# Mutating an antibody Fv against a Nitrospira carrier domain-containing protein

The target was a carrier domain-containing protein from Nitrospira sp.

Target sequence: MVNNAIEERVREIILERVPKSRKEGLGSTDQLLSGGLLDSLGILDVVTILEQTFDLTVDDEELVPENFESIESISAFIHKKRGAAESGPSKDV

Starting Fv, with heavy (HC) and light (LC) chains each numbered sequentially: VH: EVQLVESGGGLVKPGGSLKLSCAASGFTFSKYKMSWVRQSPEKRLEWVAEVNQNGDETYYPDTLTGRFTISRDNAKNTLYLEMTSLRSEDTAMYYCASRYKRRSYWGQGTLVTVSA VL: DIVMTQSPSSLAVSVGEKVTMSCRSSQSVLLPGLGINFLAWFQQKPGQSPKMLIYWASIRDSGVPDRFTGSGSGTDFTLTISSVQAEDLAVYYCKQLFKPSTFGGGTKLEIK

Predicted complex (target, then binder):
Amino acid sequence: MVNNAIEERVREIILERVPKSRKEGLGSTDQLLSGGLLDSLGILDVVTILEQTFDLTVDDEELVPENFESIESISAFIHKKRGAAESGPSKDV
Amino acid sequence: EVQLVESGGGLVKPGGSLKLSCAASGFTFSKYKMSWVRQSPEKRLEWVAEVNQNGDETYYPDTLTGRFTISRDNAKNTLYLEMTSLRSEDTAMYYCASRYKRRSYWGQGTLVTVSA
Amino acid sequence: DIVMTQSPSSLAVSVGEKVTMSCRSSQSVLLPGLGINFLAWFQQKPGQSPKMLIYWASIRDSGVPDRFTGSGSGTDFTLTISSVQAEDLAVYYCKQLFKPSTFGGGTKLEIK
Repeated sequence: MVNNAIEERVREIILERVPKSRKEGLGSTDQLLSGGLLDSLGILDVVTILEQTFDLTVDDEELVPENFESIESISAFIHKKRGAAESGPSKDV
Repeated sequence: EVQLVESGGGLVKPGGSLKLSCAASGFTFSKYKMSWVRQSPEKRLEWVAEVNQNGDETYYPDTLTGRFTISRDNAKNTLYLEMTSLRSEDTAMYYCASRYKRRSYWGQGTLVTVSA
Repeated sequence: DIVMTQSPSSLAVSVGEKVTMSCRSSQSVLLPGLGINFLAWFQQKPGQSPKMLIYWASIRDSGVPDRFTGSGSGTDFTLTISSVQAEDLAVYYCKQLFKPSTFGGGTKLEIK
């Protein structure tokens, strides 16, 4: 199942920042940036909240549309960042 | 608390070499990119070098490429800057710095003086 | 390289006064796609290393008093101190955040 705790939390953050008329039916692949759901101030706010919520750092070079264009993209980015930060013991190590 | 402490500065003649060190503490060093920034006697600030978390990607301004080498030893929580072919214009206070959650942490600096 | 030009080079004000200083870039520092301005402001007090005040043109770093405000977009940016305090005596630098990153020449703020 692609939906997980990360995606649910990301969805909550995004829903607080998109126009009220666009909240219902907002899909995980809907284009947040090119679709006009968030402006530049909205995306700055989202990045700041994501860093706080998930205790991670978004590097300047990671601020690209591919990482922030949808709920799914943001969720995948966070998952990747948390996987890299959790380099402790695991079955793959 | 985050602490960055530079060392290895000193007086060196033009054409000489010097290796600076930066001891890091108070955070998980290997999780963050590290940089060197210098400040000239005229108080101009210049970014000098950056290295990624595991040390395998390095970046320099074009004017310094080939003369300066940034490296890190994550086991020792230490950042390095090796400087070669030093010139008088390299005289500066050299700071190590890190970005963490968009905060910038800087050391106190180590002075490099290049003079005949 | 992107050249950053700050003005004035210095100014002196009394405690409580409003201060505005300018930073101009030789080309836009507005990140395409996200609409984020890749510009930061730093404060360097006498005898200290620089400290970040503002990032992405307008976001205050943690612990920075709300009297500090960053504004502007593209190539023209302003740092405003709404009511200067004695501890604000410093040189203020802007820095663009693309690689290679570059600093402005600084604005020295003195307290009368």

All structures and effects on binding were computed rather than measured.

## HC K31→R and LC L34→D

The first variant, HC K31→R with LC L34→D, ranked lower than the start, which remained the working design. HC K31, in CDR-H1, had made no stable contact, whereas LC L34, in CDR-L1, had rested against target L33, L63, V64 and P65. The variant could not be placed reliably, but the likelier culprit was the aspartate, since burying a carboxylate against hydrophobic side chains is costly.

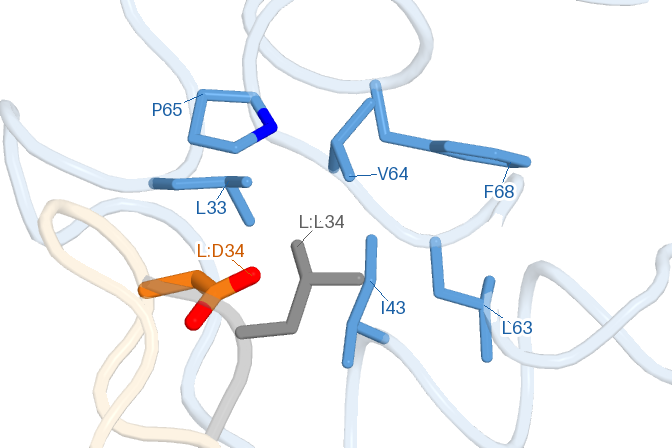
LC L34→D is shown with target L33, L63, V64 and P65, with the old side chain gray, the new one orange and target residues blue. Each close-up shows one of several predicted models, with close polar atoms joined by dashes; the text counts only contacts that most of the models share.

## LC F38→L and LC L97→N

Combining LC F38→L with LC L97→N was predicted to be advantageous, and both mutations were carried forward. In CDR-L1, the smaller leucine kept the phenylalanine's packing against target D60 but lost target L63. LC position 97, in CDR-L3, only grazed target D60 before and after, and HC R99 lost its salt bridge to that aspartate. These contacts did not explain the gain.

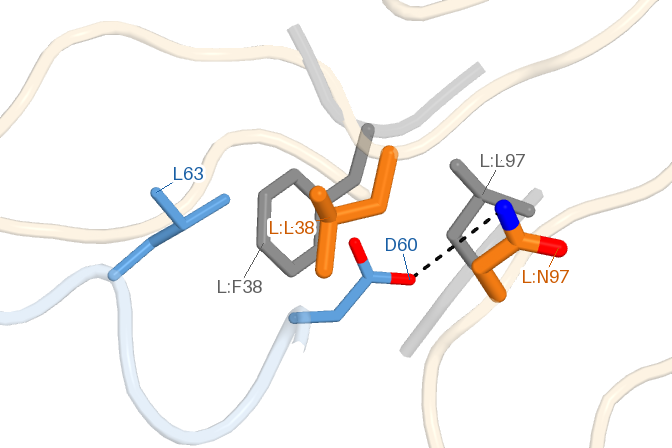
LC F38→L and LC L97→N are shown with target D60 and L63.

## LC L34→H and LC N97→D

LC L34→H together with LC N97→D ranked far lower and gave no dependable model of the complex. The leucine had lain against target L33, L63, V64 and F68, a patch that might accept a polar imidazole poorly. The asparagine had brushed target D60, so an aspartate there risked charge repulsion. Either mutation could have been responsible.

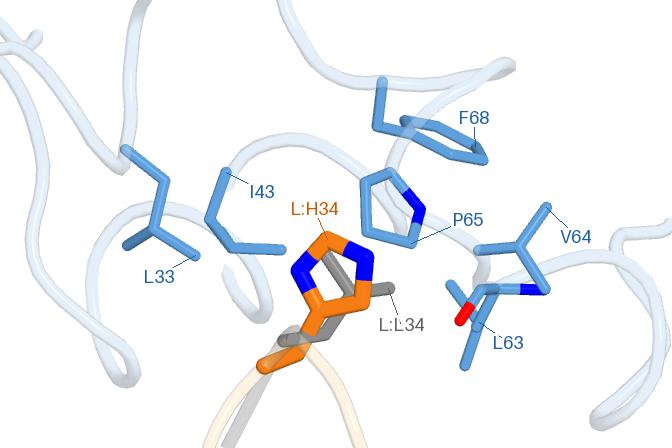
LC L34→H is shown with target L33, L63, V64 and F68.

## HC K31→R and LC L34→Y

The pairing of HC K31→R and LC L34→Y was predicted to be tolerated, with no clear gain, and was not kept. Arginine retained the salt bridge that HC K31 now made with target D55, adding a hydrogen bond to its backbone and a bridge to target E86, though it approached the positive target R82.

The tyrosine stayed on the hydrophobic patch, gaining target I43 and P65 while losing F68. Elsewhere, HC T28 and HC Y32 gained hydrogen bonds to target D55, and LC W56 lost target V47. The added contacts did not translate into a higher rank.

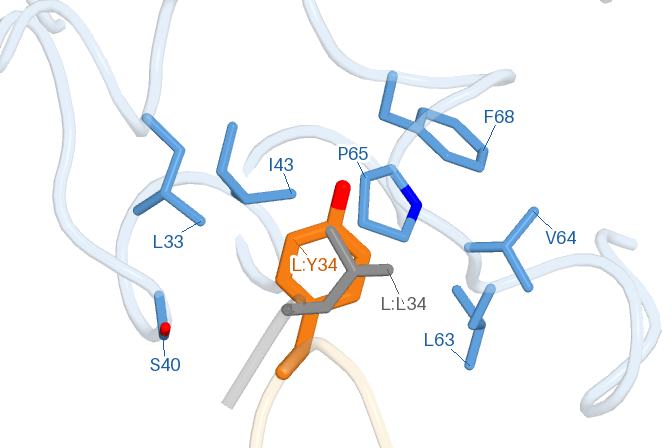
LC L34→Y is shown with target L33, I43, L63, V64, P65 and F68.

## HC K31→R and LC L38→Q

With HC K31→R and LC L38→Q, the variant ranked lower than the working design. The arginine bridged to target D55 and leaned on A85, but sat near target R82 without a compensating bridge to E86. Glutamine packed against target D60 as the leucine had, and HC R99 regained its bridge there. Repulsion at the arginine or partial burial of the amide may have hurt, but the contacts did not settle it.

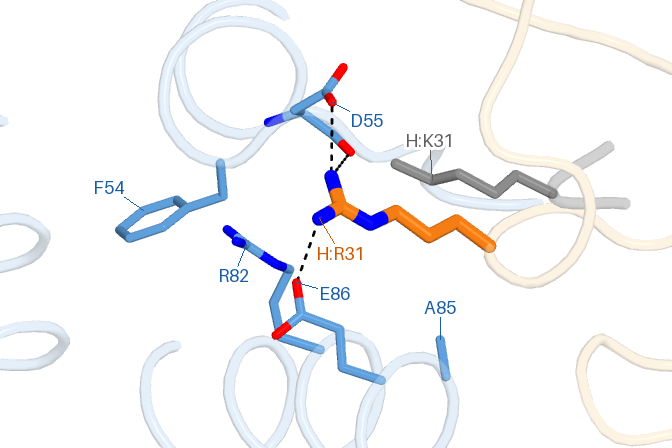
HC K31→R is shown with target D55, R82, A85 and E86.

## HC R102→D and LC L38→M

HC R102→D plus LC L38→M was predicted to be severely damaging, and no trustworthy binding mode emerged. HC R102, in CDR-H3, had only skimmed target E51, while LC L38 had packed against target D60. Methionine is a mild replacement for leucine, so suspicion fell on the charge reversal beside an acidic surface.

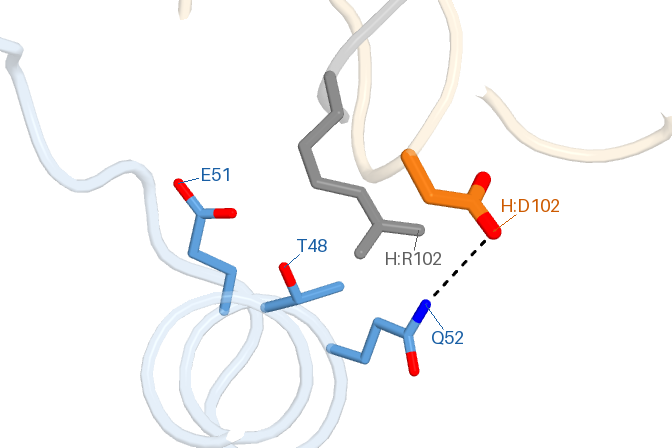
HC R102→D is shown with target T48, E51 and Q52.

## HC K33→L and LC G35→S

The variant carrying HC K33→L and LC G35→S ranked far lower and could not be positioned with confidence. HC K33, in CDR-H1, had packed against target D59 and formed salt bridges with D59 and E61, which leucine cannot do. That loss was a plausible cause, although replacing the glycine, which lightly touched target S40, might also have strained CDR-L1.

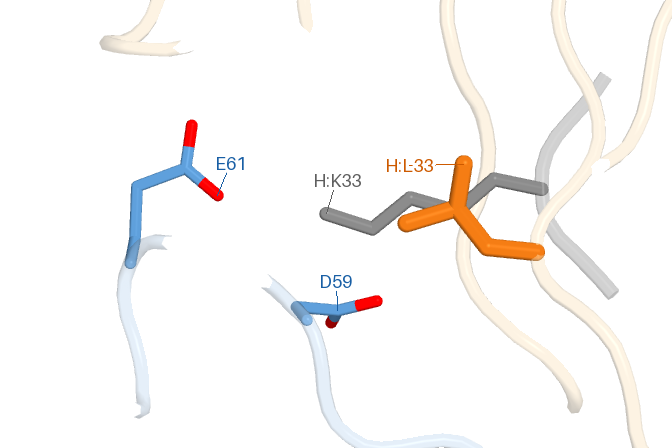
HC K33→L is shown with target D59 and E61.

## HC K33→Q and LC L38→Y

Introducing HC K33→Q with LC L38→Y was predicted to be strongly damaging, again leaving the complex uncertain. Glutamine is polar but lacks the charge that had paired with target D59 and E61, and tyrosine added bulk where leucine had met target D60. Both replacements of HC K33 pointed to a need for positive charge, though neither was tested alone.

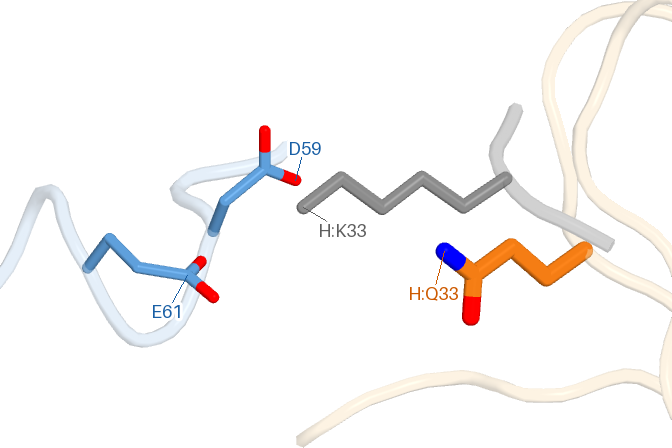
HC K33→Q is shown with target D59 and E61.

## HC Y32→F and HC K101→G

HC Y32→F and HC K101→G were predicted to be tolerated, leaving the working design unchanged. Phenylalanine, like tyrosine, only grazed target D55 and T57. In CDR-H3, glycine gave up the lysine's salt bridge to target D55 and made glancing contact with E51, L56 and T57. That bridge appeared dispensable here, perhaps because HC K31 could pair with the same aspartate.

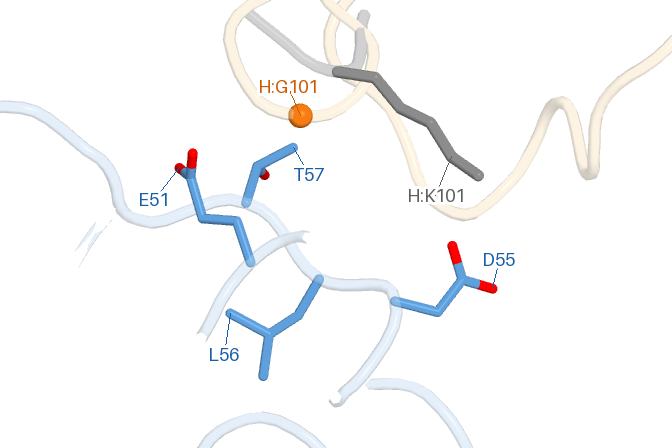
HC K101→G is shown with target E51, D55, L56 and T57.

## LC I36→E and LC Y55→N

Mutating LC I36→E alongside LC Y55→N lowered the ranking. The CDR-L1 isoleucine had covered target L44 and L63, and the framework tyrosine had just reached target T48. Neither replacement held a stable contact. The more substantial loss was probably at LC position 36, where a charged side chain was a poor partner for the target's leucines.

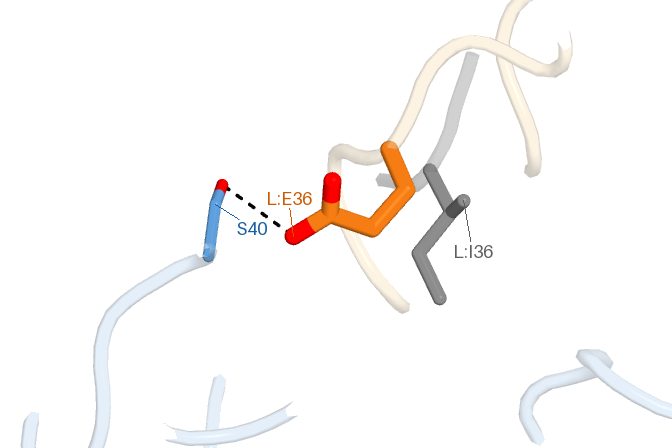
LC I36→E is shown with target S40, with the old binder superimposed on the new pose.

## LC L38→N and LC Y55→G

LC L38→N with LC Y55→G ranked about level with the working design and was not adopted. Asparagine preserved the packing against target D60, while glycine lost the faint contact with target T48. LC I36 and LC W56 also shed some packing, and HC E50 came near the like-charged target E61. The tyrosine seemed expendable, which supported blaming the glutamate in the preceding variant.

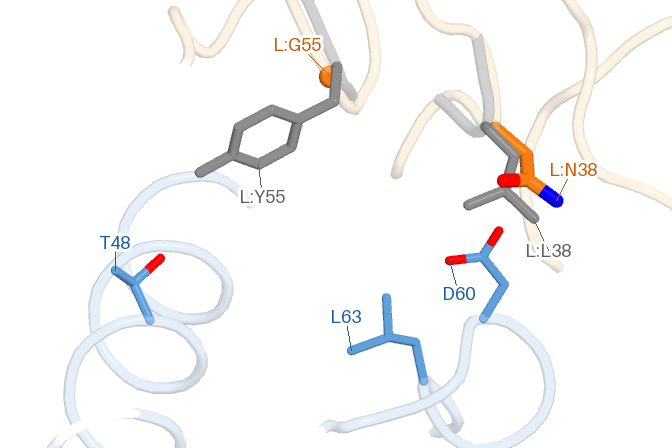
LC L38→N and LC Y55→G are shown with target T48, D60 and L63.

## HC K31→R and HC Y100→V

Together, HC K31→R and HC Y100→V were predicted to be advantageous, and both entered the working design. Where lysine had simply bridged to target D55, arginine also packed against it and bridged to target E86. HC Y32 settled against target D55, hydrogen-bonding to its side chain and backbone, although LC L34 lost target V64.

In CDR-H3, valine lightly touched target T57, whereas the tyrosine had had no steady partner. Earlier variants containing HC R31 had brought no gain, so the smaller HC V100 may have helped the loops seat, but its contribution was not isolated.

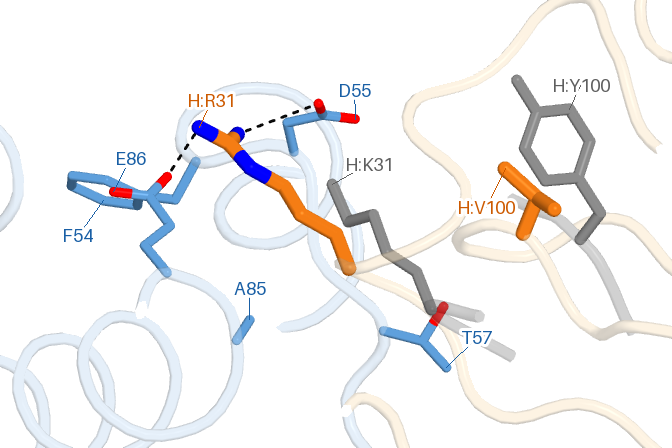
HC K31→R and HC Y100→V are shown with target F54, D55, T57, A85 and E86.

## HC R31→K and HC K101→R

The exchange of HC R31→K and HC K101→R was predicted to be damaging. Both positions kept their salt bridges to target D55, but little else. HC position 31 lost its packing and its bridge to target E86, and HC position 101 lost packing against target E51, Q52 and D55 and a backbone hydrogen bond to T57. The binder shifted, and HC Y32 lost hydrogen bonds to the target backbone. Since charge was conserved, side-chain shape probably mattered.

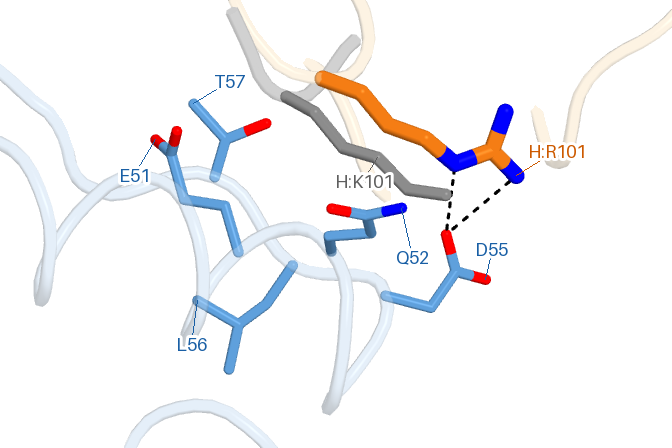
HC K101→R is shown with target E51, Q52, D55, L56 and T57.

## HC R99→H and LC I36→V

A variant with HC R99→H and LC I36→V ranked about the same and was set aside. In CDR-H3, histidine lost the arginine's packing against target T57 but kept the hydrogen bond made by its own backbone. Valine still covered target L44 and L63, suggesting that a smaller branched hydrophobe sufficed. Elsewhere, LC L34 gained target P65, while HC R102 lost packing against target T48 and a backbone hydrogen bond to E51.

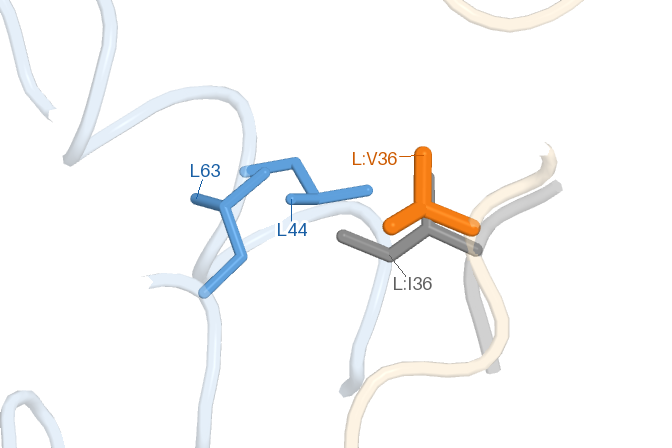
LC I36→V is shown with target L44 and L63.

## HC R31→K and LC L34→D

HC R31→K combined with LC L34→D ranked far lower, with no credible placement on the target. It removed both the arginine that had spanned target D55 and E86 and the leucine that had rested on target L33, I43 and L63. Aspartate at LC position 34 had now fared poorly with either residue at HC position 31, strengthening the inference that this patch disfavored a carboxylate.

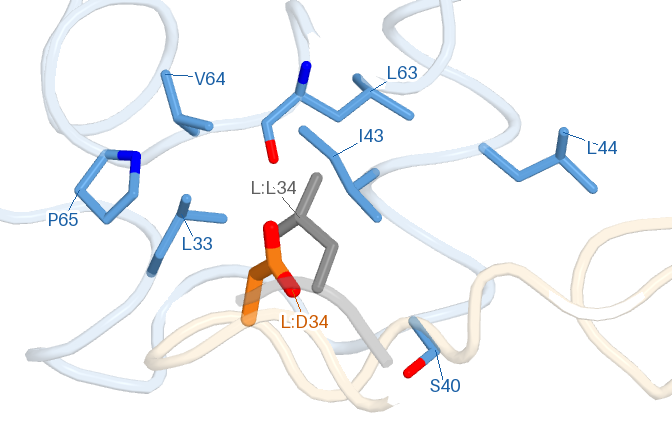
LC L34→D is shown with target L33, S40, I43 and L63.

## HC S104→D and LC L34→Y

HC S104→D with LC L34→Y ranked higher, and both mutations were kept. The tyrosine retained the leucine's contacts with target L33, I43 and L63 and extended across V64, P65 and F68, while packing replaced a backbone hydrogen bond at target S40. LC F98 gained packing against target E61, and HC R102 lost its contact with target T48 and its backbone hydrogen bond to E51.

Neither serine nor aspartate at HC position 104, in CDR-H3, made a lasting contact. The ring's broader coverage was an appealing explanation, but LC L34→Y had earlier been part of a neutral variant, so the aspartate or the changed background may also have contributed.

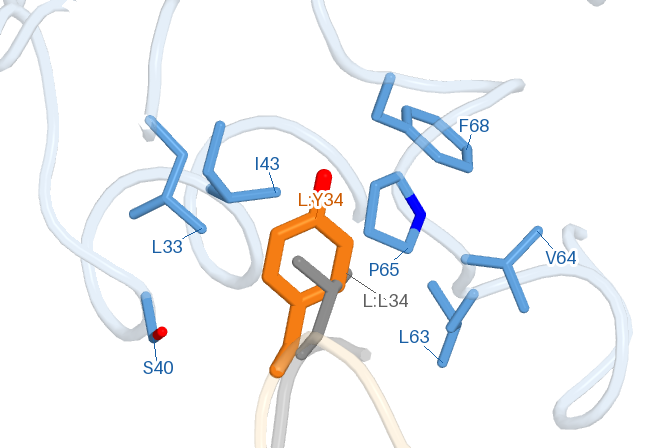
LC L34→Y is shown with target L33, S40, I43, L63, V64, P65 and F68.

## The final design and what the predictions favored

The best design carried HC K31→R, HC Y100→V, HC S104→D, LC L34→Y, LC F38→L and LC L97→N. It ranked far higher than the start, and its interface was predicted with moderate confidence.

Final sequence: VH: EVQLVESGGGLVKPGGSLKLSCAASGFTFSRYKMSWVRQSPEKRLEWVAEVNQNGDETYYPDTLTGRFTISRDNAKNTLYLEMTSLRSEDTAMYYCASRVKRRDYWGQGTLVTVSA VL: DIVMTQSPSSLAVSVGEKVTMSCRSSQSVLLPGYGINLLAWFQQKPGQSPKMLIYWASIRDSGVPDRFTGSGSGTDFTLTISSVQAEDLAVYYCKQNFKPSTFGGGTKLEIK

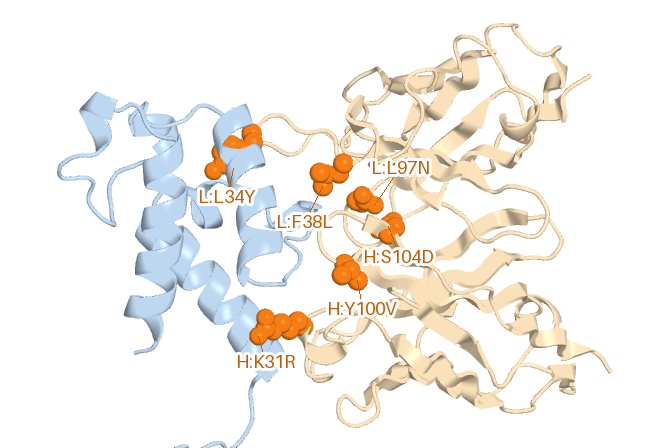
The whole final complex is shown with the target pale blue, the binder pale orange and side chains that differ from the start as orange spheres.

On the heavy chain, the predictions favored basic side chains facing the target's acids: HC R31 at target D55 and E86, HC K33 at target D59, and HC R102 at target E51 and D60. HC Y32 added hydrogen bonds around target D55. HC R99 and HC K101 also formed salt bridges, although variants replacing them with histidine and glycine, respectively, had been tolerated.

On the light chain, they favored hydrophobic cover around target L63, with tyrosine or leucine at LC position 34, isoleucine or valine at LC position 36, and LC W56, which was never varied, alongside. Beside target D60, LC L38 with the hydrogen-bonding LC N97 was the preferred pairing.

With the caveat that every mutation was tested with a partner, the predictions argued against acids at LC positions 34 and 36 or HC position 102, against removing the charge of HC K33, and against treating lysine and arginine as interchangeable around target D55.